# Minibinder substitutions against a Bacteroidales DUF5606 protein

A loop proline, directly followed by a glutamate, offered a small nonpolar surface within a highly charged site on the target, the DUF5606 domain-containing protein from a Bacteroidales bacterium.

Target sequence: MTLKDIYTIAGYPGLFKYVAQGRNGIIVEGIEDKKRMNAFATMKVSSLGDISVFTQTGEIPLIDILKRIREKENANPGPESKDPKVLQVYFESVLPEYDKERVHLSDIKKIVSWYNILQKNNLLSVLDEEEKVDVPEEKEDGKGEENPAKEEKS

The 93-residue starting minibinder: GLITAKEALRLIRKQLKGQKGYEIKVVEATKRSLTFEIRFKKKSKELEKVLEKLAQKPVYLYSKDKVVYIDLFKRDGKWIAYLQAWKRKPRNQ

The two are predicted to dock like this:
Amino acid sequence: MTLKDIYTIAGYPGLFKYVAQGRNGIIVEGIEDKKRMNAFATMKVSSLGDISVFTQTGEIPLIDILKRIREKENANPGPESKDPKVLQVYFESVLPEYDKERVHLSDIKKIVSWYNILQKNNLLSVLDEEEKVDVPEEKEDGKGEENPAKEEKS
Amino acid sequence: GLITAKEALRLIRKQLKGQKGYEIKVVEATKRSLTFEIRFKKKSKELEKVLEKLAQKPVYLYSKDKVVYIDLFKRDGKWIAYLQAWKRKPRNQ
């Protein structure tokens, strides 16, 4: 299961996971209440794996933001405060370049809440949508033996 | 991924410009992220102060086609460099 299988549905609180294809949409299960429902094609269903957040220079996928929170919190809960100032300061520590004109407090609240729902339900592993790769073949030390001015490989 | 370990090591070394007496080892690699440990070859108060200053906030490095995020922090007595990279989308495109 990956973050692409986690959904938000307009008008419905919480997060949902993908279960199966249905006739007129998808079948989802509430992550917190474990209840199944049809998410019909007429509903506004959004995969968290497809969400991006505006920055000053473009956008960043939500998964990368959630990974930053997980790393900084050591997979512990994030802030549960509803205080706008606390949440804004917190989000600036996670994504300091977010576009303050396009990213609203309600978006920040949702992102932090989504992290906390995943964390509380032992689902932070969905952020590992890719297999870990082999250890890279090169290492760096303070001797300065490598000449970075020659690095035009990609 | 969008950034190789070789490129990531070069960028970390740039952040530590002028510093000696350390080595950098990869401790985890995924398609979207790289995690390194910075190890001291010998105790250095100067290097510790540089790392503490760099750890005050993450660094964003921009190129034509990508953004590289570097976050330095101390966890469980070890210095960690966590990197992500993604495609850059200018606002007017």

All structures and binding outcomes here were computed predictions, with none measured experimentally. Each variant carried one substitution in the binder and was compared with the reference, the best design up to that point.

## Alanine 29 to lysine

Changing alanine 29 to lysine, in the binder's first strand, had a negative predicted effect. Neither the starting design nor the variant could be placed reliably on the target, so no contact explained the cost of the longer, positive side chain.

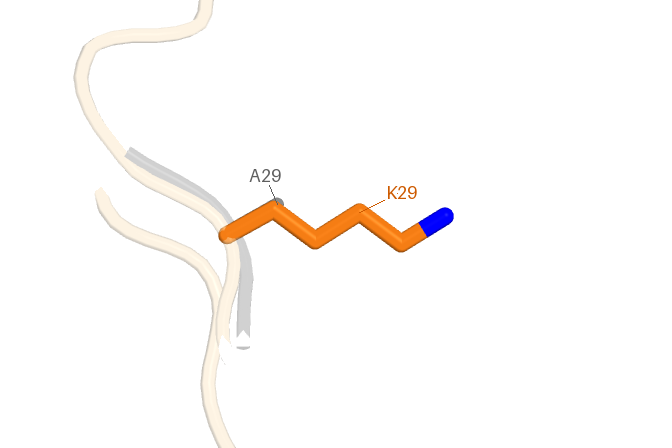
Alanine 29 to lysine, with the old binder overlaid on the new pose, the old side chain gray and the new one orange; target residues, otherwise blue, are too distant to appear. Dashes in these pictures mark polar contacts in a single prediction; some don't hold up in repeat predictions, and the text doesn't count them.

## Alanine 5 to leucine

Substituting leucine for alanine 5 in the first helix left computed binding about the same. The binder's placement remained uncertain with the larger nonpolar side chain, and alanine was kept.

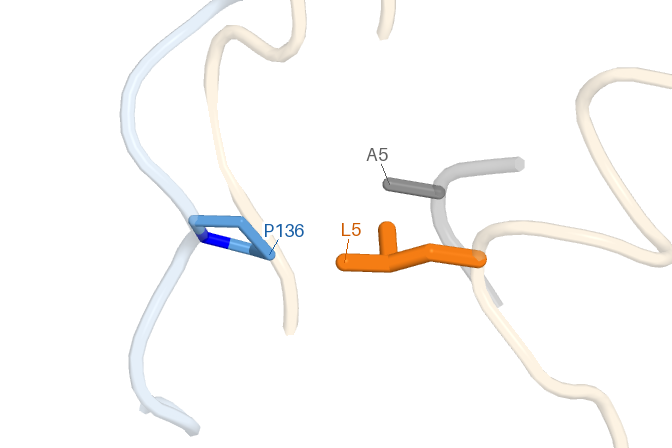
Alanine 5 to leucine, with target Pro136.

## Lysine 25 to tyrosine

The lysine 25 to tyrosine variant was predicted to bind worse. An aromatic ring replaced a flexible, charged side chain on the first strand, but neither model was dependable enough to show why this mattered.

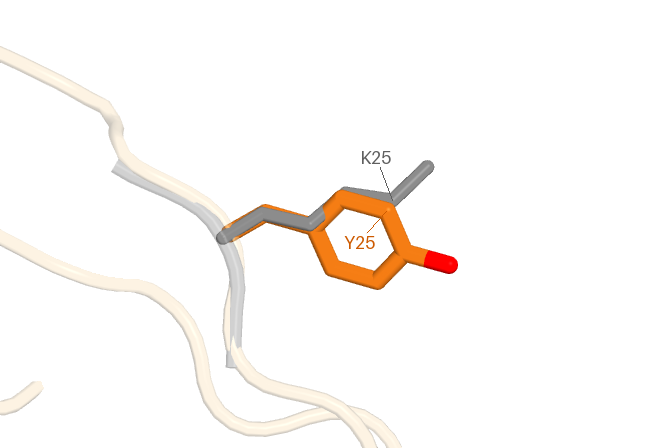
Lysine 25 to tyrosine, with the old binder overlaid on the new pose and no target residue nearby.

## Tyrosine 69 to serine

Converting tyrosine 69 to serine was expected to reduce affinity. Serine kept a hydroxyl on the fourth strand but lacked the ring. Lost packing was a possible cause, although neither design had a trustworthy pose.

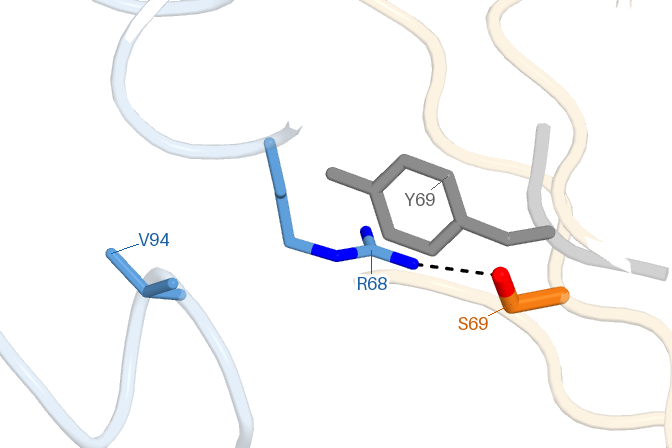
Tyrosine 69 to serine, with target Arg68 and Val94.

## Tyrosine 82 to glutamate

Computed binding went down on changing tyrosine 82 to glutamate in the fifth strand. Losing the ring or adding negative charge against an acid-rich site might have been responsible, but the interface remained unresolved.

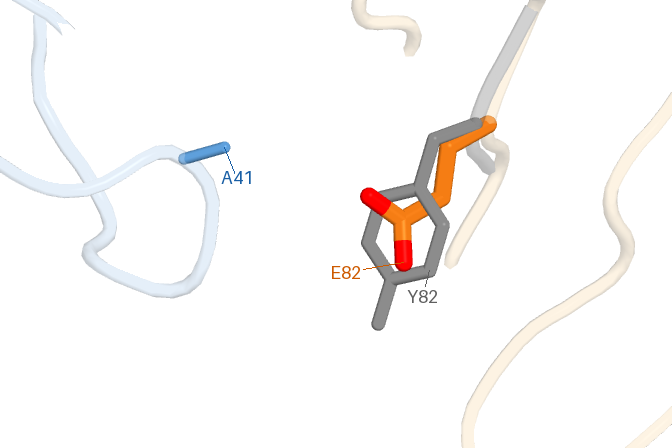
Tyrosine 82 to glutamate, with target Ala41 and the old binder overlaid on the new pose.

## Lysine 25 to isoleucine

The predicted effect of lysine 25 to isoleucine was neutral, and the reference stood. Contacts were still uncertain, but this tolerance suggested that charge loss alone did not explain the tyrosine result at this position.

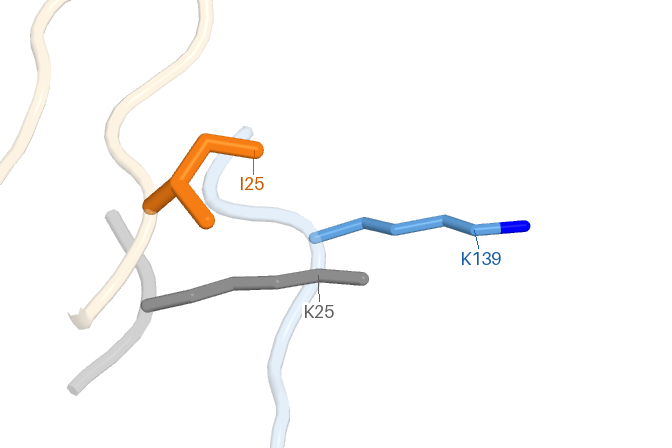
Lysine 25 to isoleucine, with target Lys139.

## Alanine 29 to aspartate

Changing alanine 29 to aspartate was expected to hurt binding. Both charges had now fared worse than alanine, suggesting a preference for a small, neutral residue, though no reliable complex was available to support this.

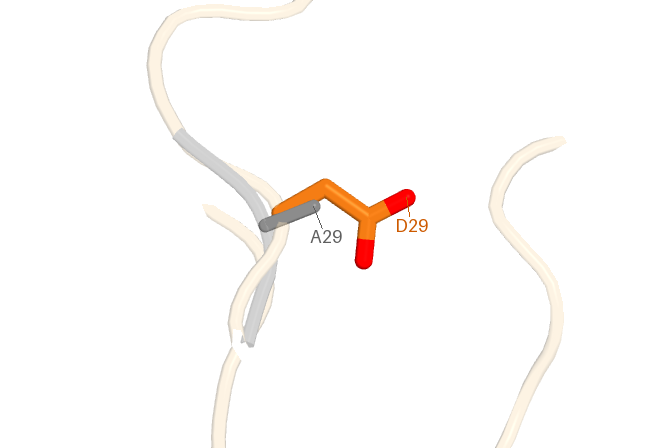
Alanine 29 to aspartate, with the old binder overlaid on the new pose and no target residue in range.

## Leucine 61 to phenylalanine

The leucine 61 to phenylalanine variant was predicted to bind better and became the reference. The binder could now be placed on the target, yet its Phe61, on the third strand, made no consistent contact there. The ring may have acted indirectly, perhaps by firming up the binder's sheet.

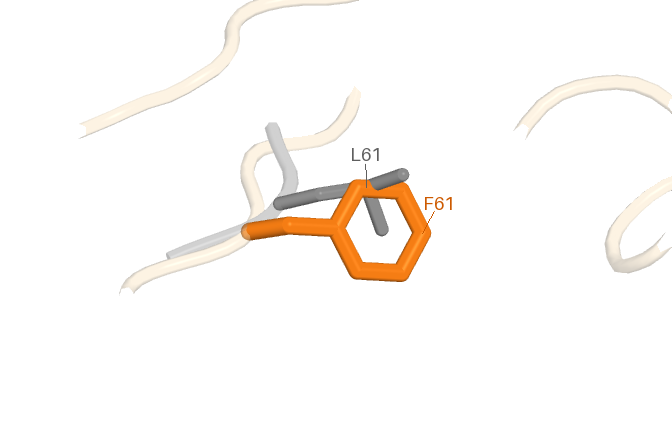
Leucine 61 to phenylalanine, with no target residue close enough to show.

## Lysine 20 to asparagine

Computed binding was essentially unchanged by lysine 20 to asparagine, which was not retained. Neither residue engaged the target steadily from this loop position. Elsewhere, binder Arg91 gained packing against target Gln56 and a salt bridge to target Asp99, without evident benefit.

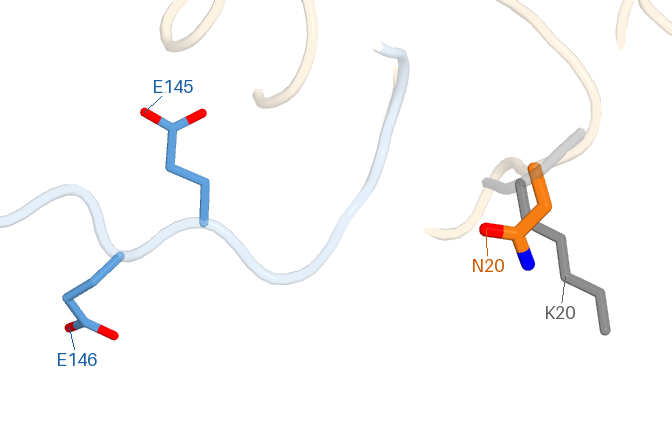
Lysine 20 to asparagine, with target Glu145 and Glu146.

## Tyrosine 60 to valine

Changing tyrosine 60 to valine was expected to enhance affinity greatly, and the substitution was carried forward. On the third strand, tyrosine had rested against target Pro96 and Glu97 and hydrogen-bonded to Glu97. Valine kept only the Glu97 packing, while the binder shifted and its Lys89 formed a salt bridge with target Glu59. The compact, strand-favoring side chain may have allowed a better overall fit that outweighed the lost hydrogen bond.

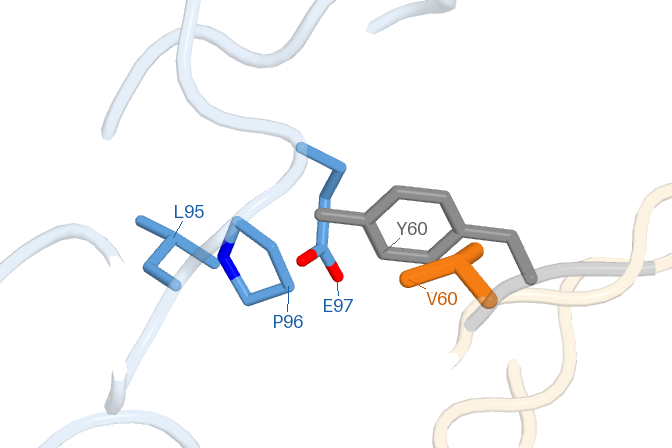
Tyrosine 60 to valine, with target Leu95, Pro96 and Glu97.

## Tryptophan 86 to tyrosine

Computed binding went up with tryptophan 86 to tyrosine, and this variant became the reference. The fifth-strand tryptophan had lain against target Ile60, Arg68 and Glu97. Tyrosine preserved the Ile60 contact and hydrogen-bonded to Glu97, suggesting that a ring tipped with a hydroxyl suited these nonpolar and acidic neighbors.

Binder Arg88 also gained packing with target Thr57, and binder Lys89 formed a backbone hydrogen bond to the same residue. In exchange, binder Phe73 lost contact with target Lys72, and binder Asp76 lost its hydrogen bond to target Asn74.

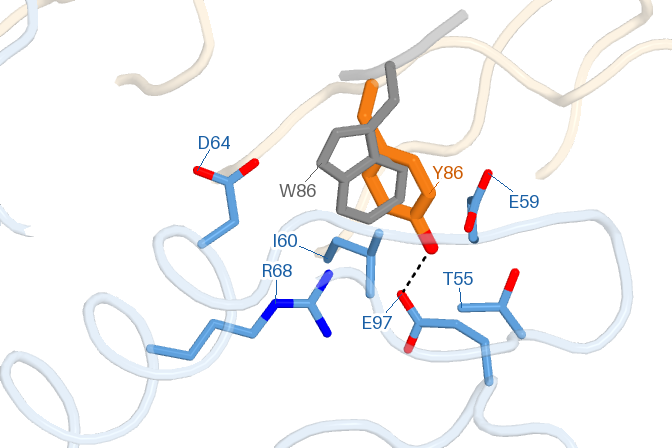
Tryptophan 86 to tyrosine, with target residues including Ile60, Arg68 and Glu97.

## Valine 26 to isoleucine

The valine 26 to isoleucine variant was predicted to bind about equally well and was not adopted. Both first-strand side chains touched target Val135. The binder moved, separating its Leu9 from target Glu138 and its Arg13 from target Glu140, at no apparent net cost.

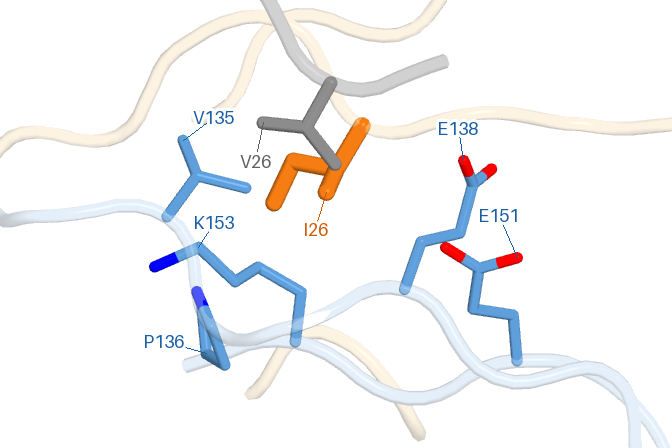
Valine 26 to isoleucine, with target residues including Val135, Pro136 and Glu138.

## Proline 58 to valine

Changing proline 58 to valine had a strongly negative predicted effect. This loop proline had nestled against target Ser93 and Pro96. Valine contacted target Val94 and Pro96 and made a backbone hydrogen bond with Ser93. However, the pose changed, and binder Thr30, Tyr62 and Tyr69 lost their respective contacts with target Lys132, Gln56 and Pro96. Proline's rigid backbone may have held the loop in a shape that supported the wider interface.

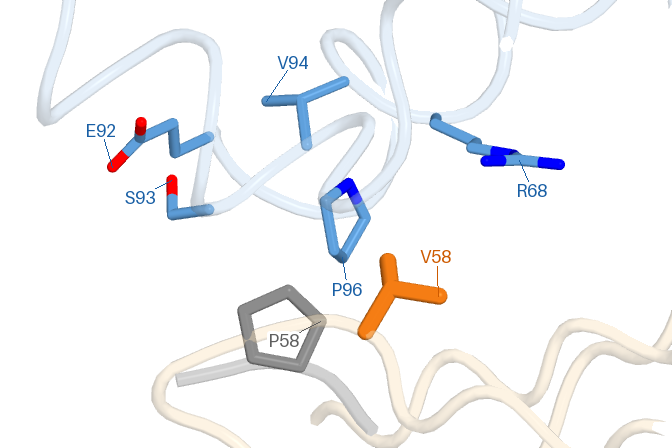
Proline 58 to valine, with target residues including Ser93, Val94 and Pro96.

## Arginine 75 to histidine

The arginine 75 to histidine variant was predicted to bind far worse. From the fourth strand, arginine had formed a salt bridge with target Glu71 and touched target Asn74. With histidine, the binder no longer had a reliable placement. Being shorter and mostly uncharged at neutral pH, histidine probably could not sustain the ion pair.

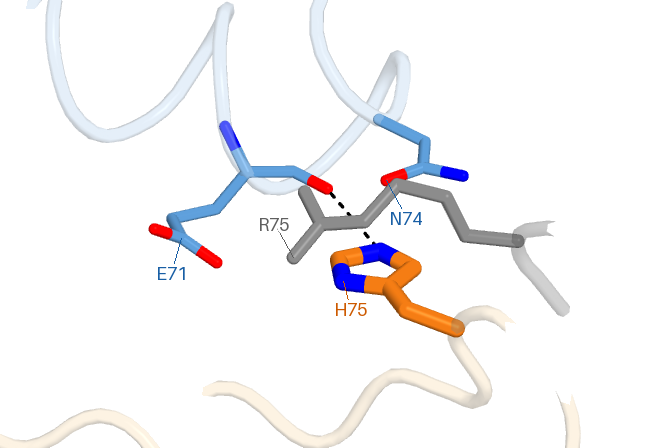
Arginine 75 to histidine, with target Glu71 and Asn74.

## Proline 58 to glutamine

Computed binding went down sharply with proline 58 to glutamine. Glutamine stayed against target Pro96 but lost Ser93, while binder Leu9 and Arg13 parted from target Glu138 and Glu140. Large losses with both polar and nonpolar replacements pointed to proline's geometry as the likely requirement.

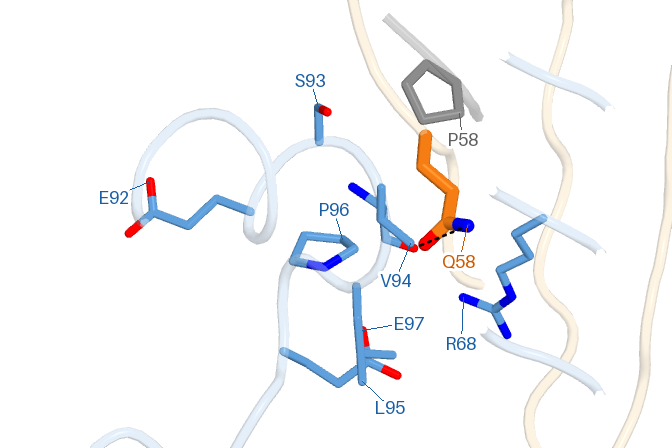
Proline 58 to glutamine, with target residues including Ser93, Pro96 and Glu97.

## Arginine 13 to lysine

Changing arginine 13 to lysine was expected neither to help nor to hurt, so arginine remained. Both formed a salt bridge from the first helix to target Glu140, suggesting that either positive group sufficed.

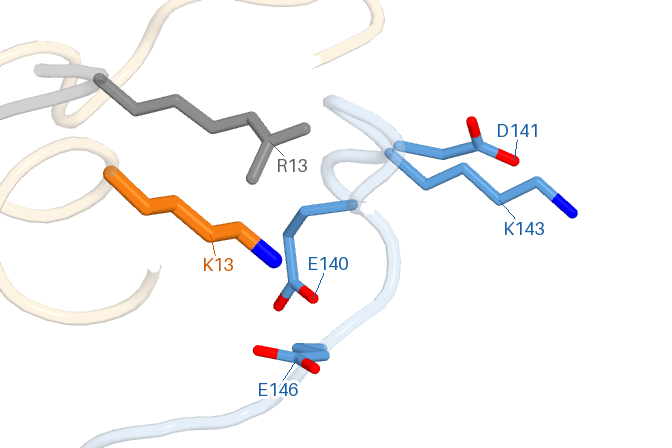
Arginine 13 to lysine, with target Glu140, Asp141, Lys143 and Glu146.

## Lysine 25 to arginine

Lysine 25 to arginine made little difference to computed binding and was not kept. Lysine had only grazed target Glu138, and arginine found no lasting partner. The binder shifted, and its Leu9 and Arg13 again lost target Glu138 and Glu140, implying that those contacts were dispensable.

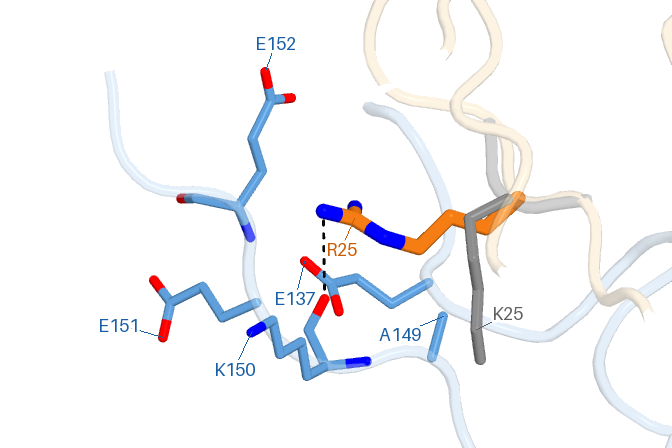
Lysine 25 to arginine, with the old binder overlaid on the new pose and target residues including Glu137, Glu151 and Glu152.

## Tyrosine 60 to valine, leucine 61 to phenylalanine and tryptophan 86 to tyrosine combined

The best design carried these three substitutions. It was predicted to bind far better than the starting design, with a confidently modelled interface.

Final sequence: GLITAKEALRLIRKQLKGQKGYEIKVVEATKRSLTFEIRFKKKSKELEKVLEKLAQKPVVFYSKDKVVYIDLFKRDGKWIAYLQAYKRKPRNQ

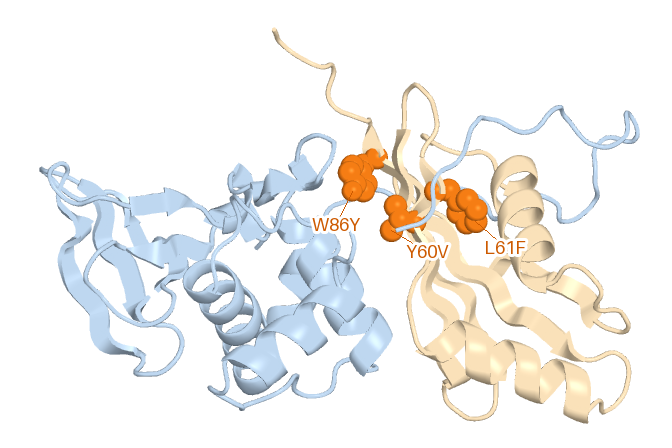
The final complex, with the target pale blue, the binder pale orange and the side chains that differ from the start as orange spheres.

## What the predictions favored

Around target Pro96 and Glu97, the predictions favored a rigid proline at binder position 58, a compact valine at 60 and a hydrogen-bonding tyrosine at 86. They also favored the long, positive binder Arg75 opposite target Glu71. Phenylalanine was preferred to leucine at binder position 61 and lay against target Lys153 in the final complex, although its benefit preceded that contact.

The final model suggested reasons for other preferences, which were tested only before a reliable pose emerged. Binder Tyr69 packed against target Arg68 and Pro96, and binder Tyr82 against target Arg68 and Glu71, consistent with keeping both rings. Binder Ala29 made a backbone hydrogen bond to target Val133, where a small, neutral side chain may have fitted best. Binder positions 5, 13, 20 and 26 tolerated the replacements tried, and position 25 accepted isoleucine or arginine.

The predictions argued against placing tyrosine at binder position 25 or 60, either charge at 29, serine at 69 or glutamate at 82. Above all, they favored keeping the binder's Pro58 and Arg75, whose replacement caused the largest losses in computed binding.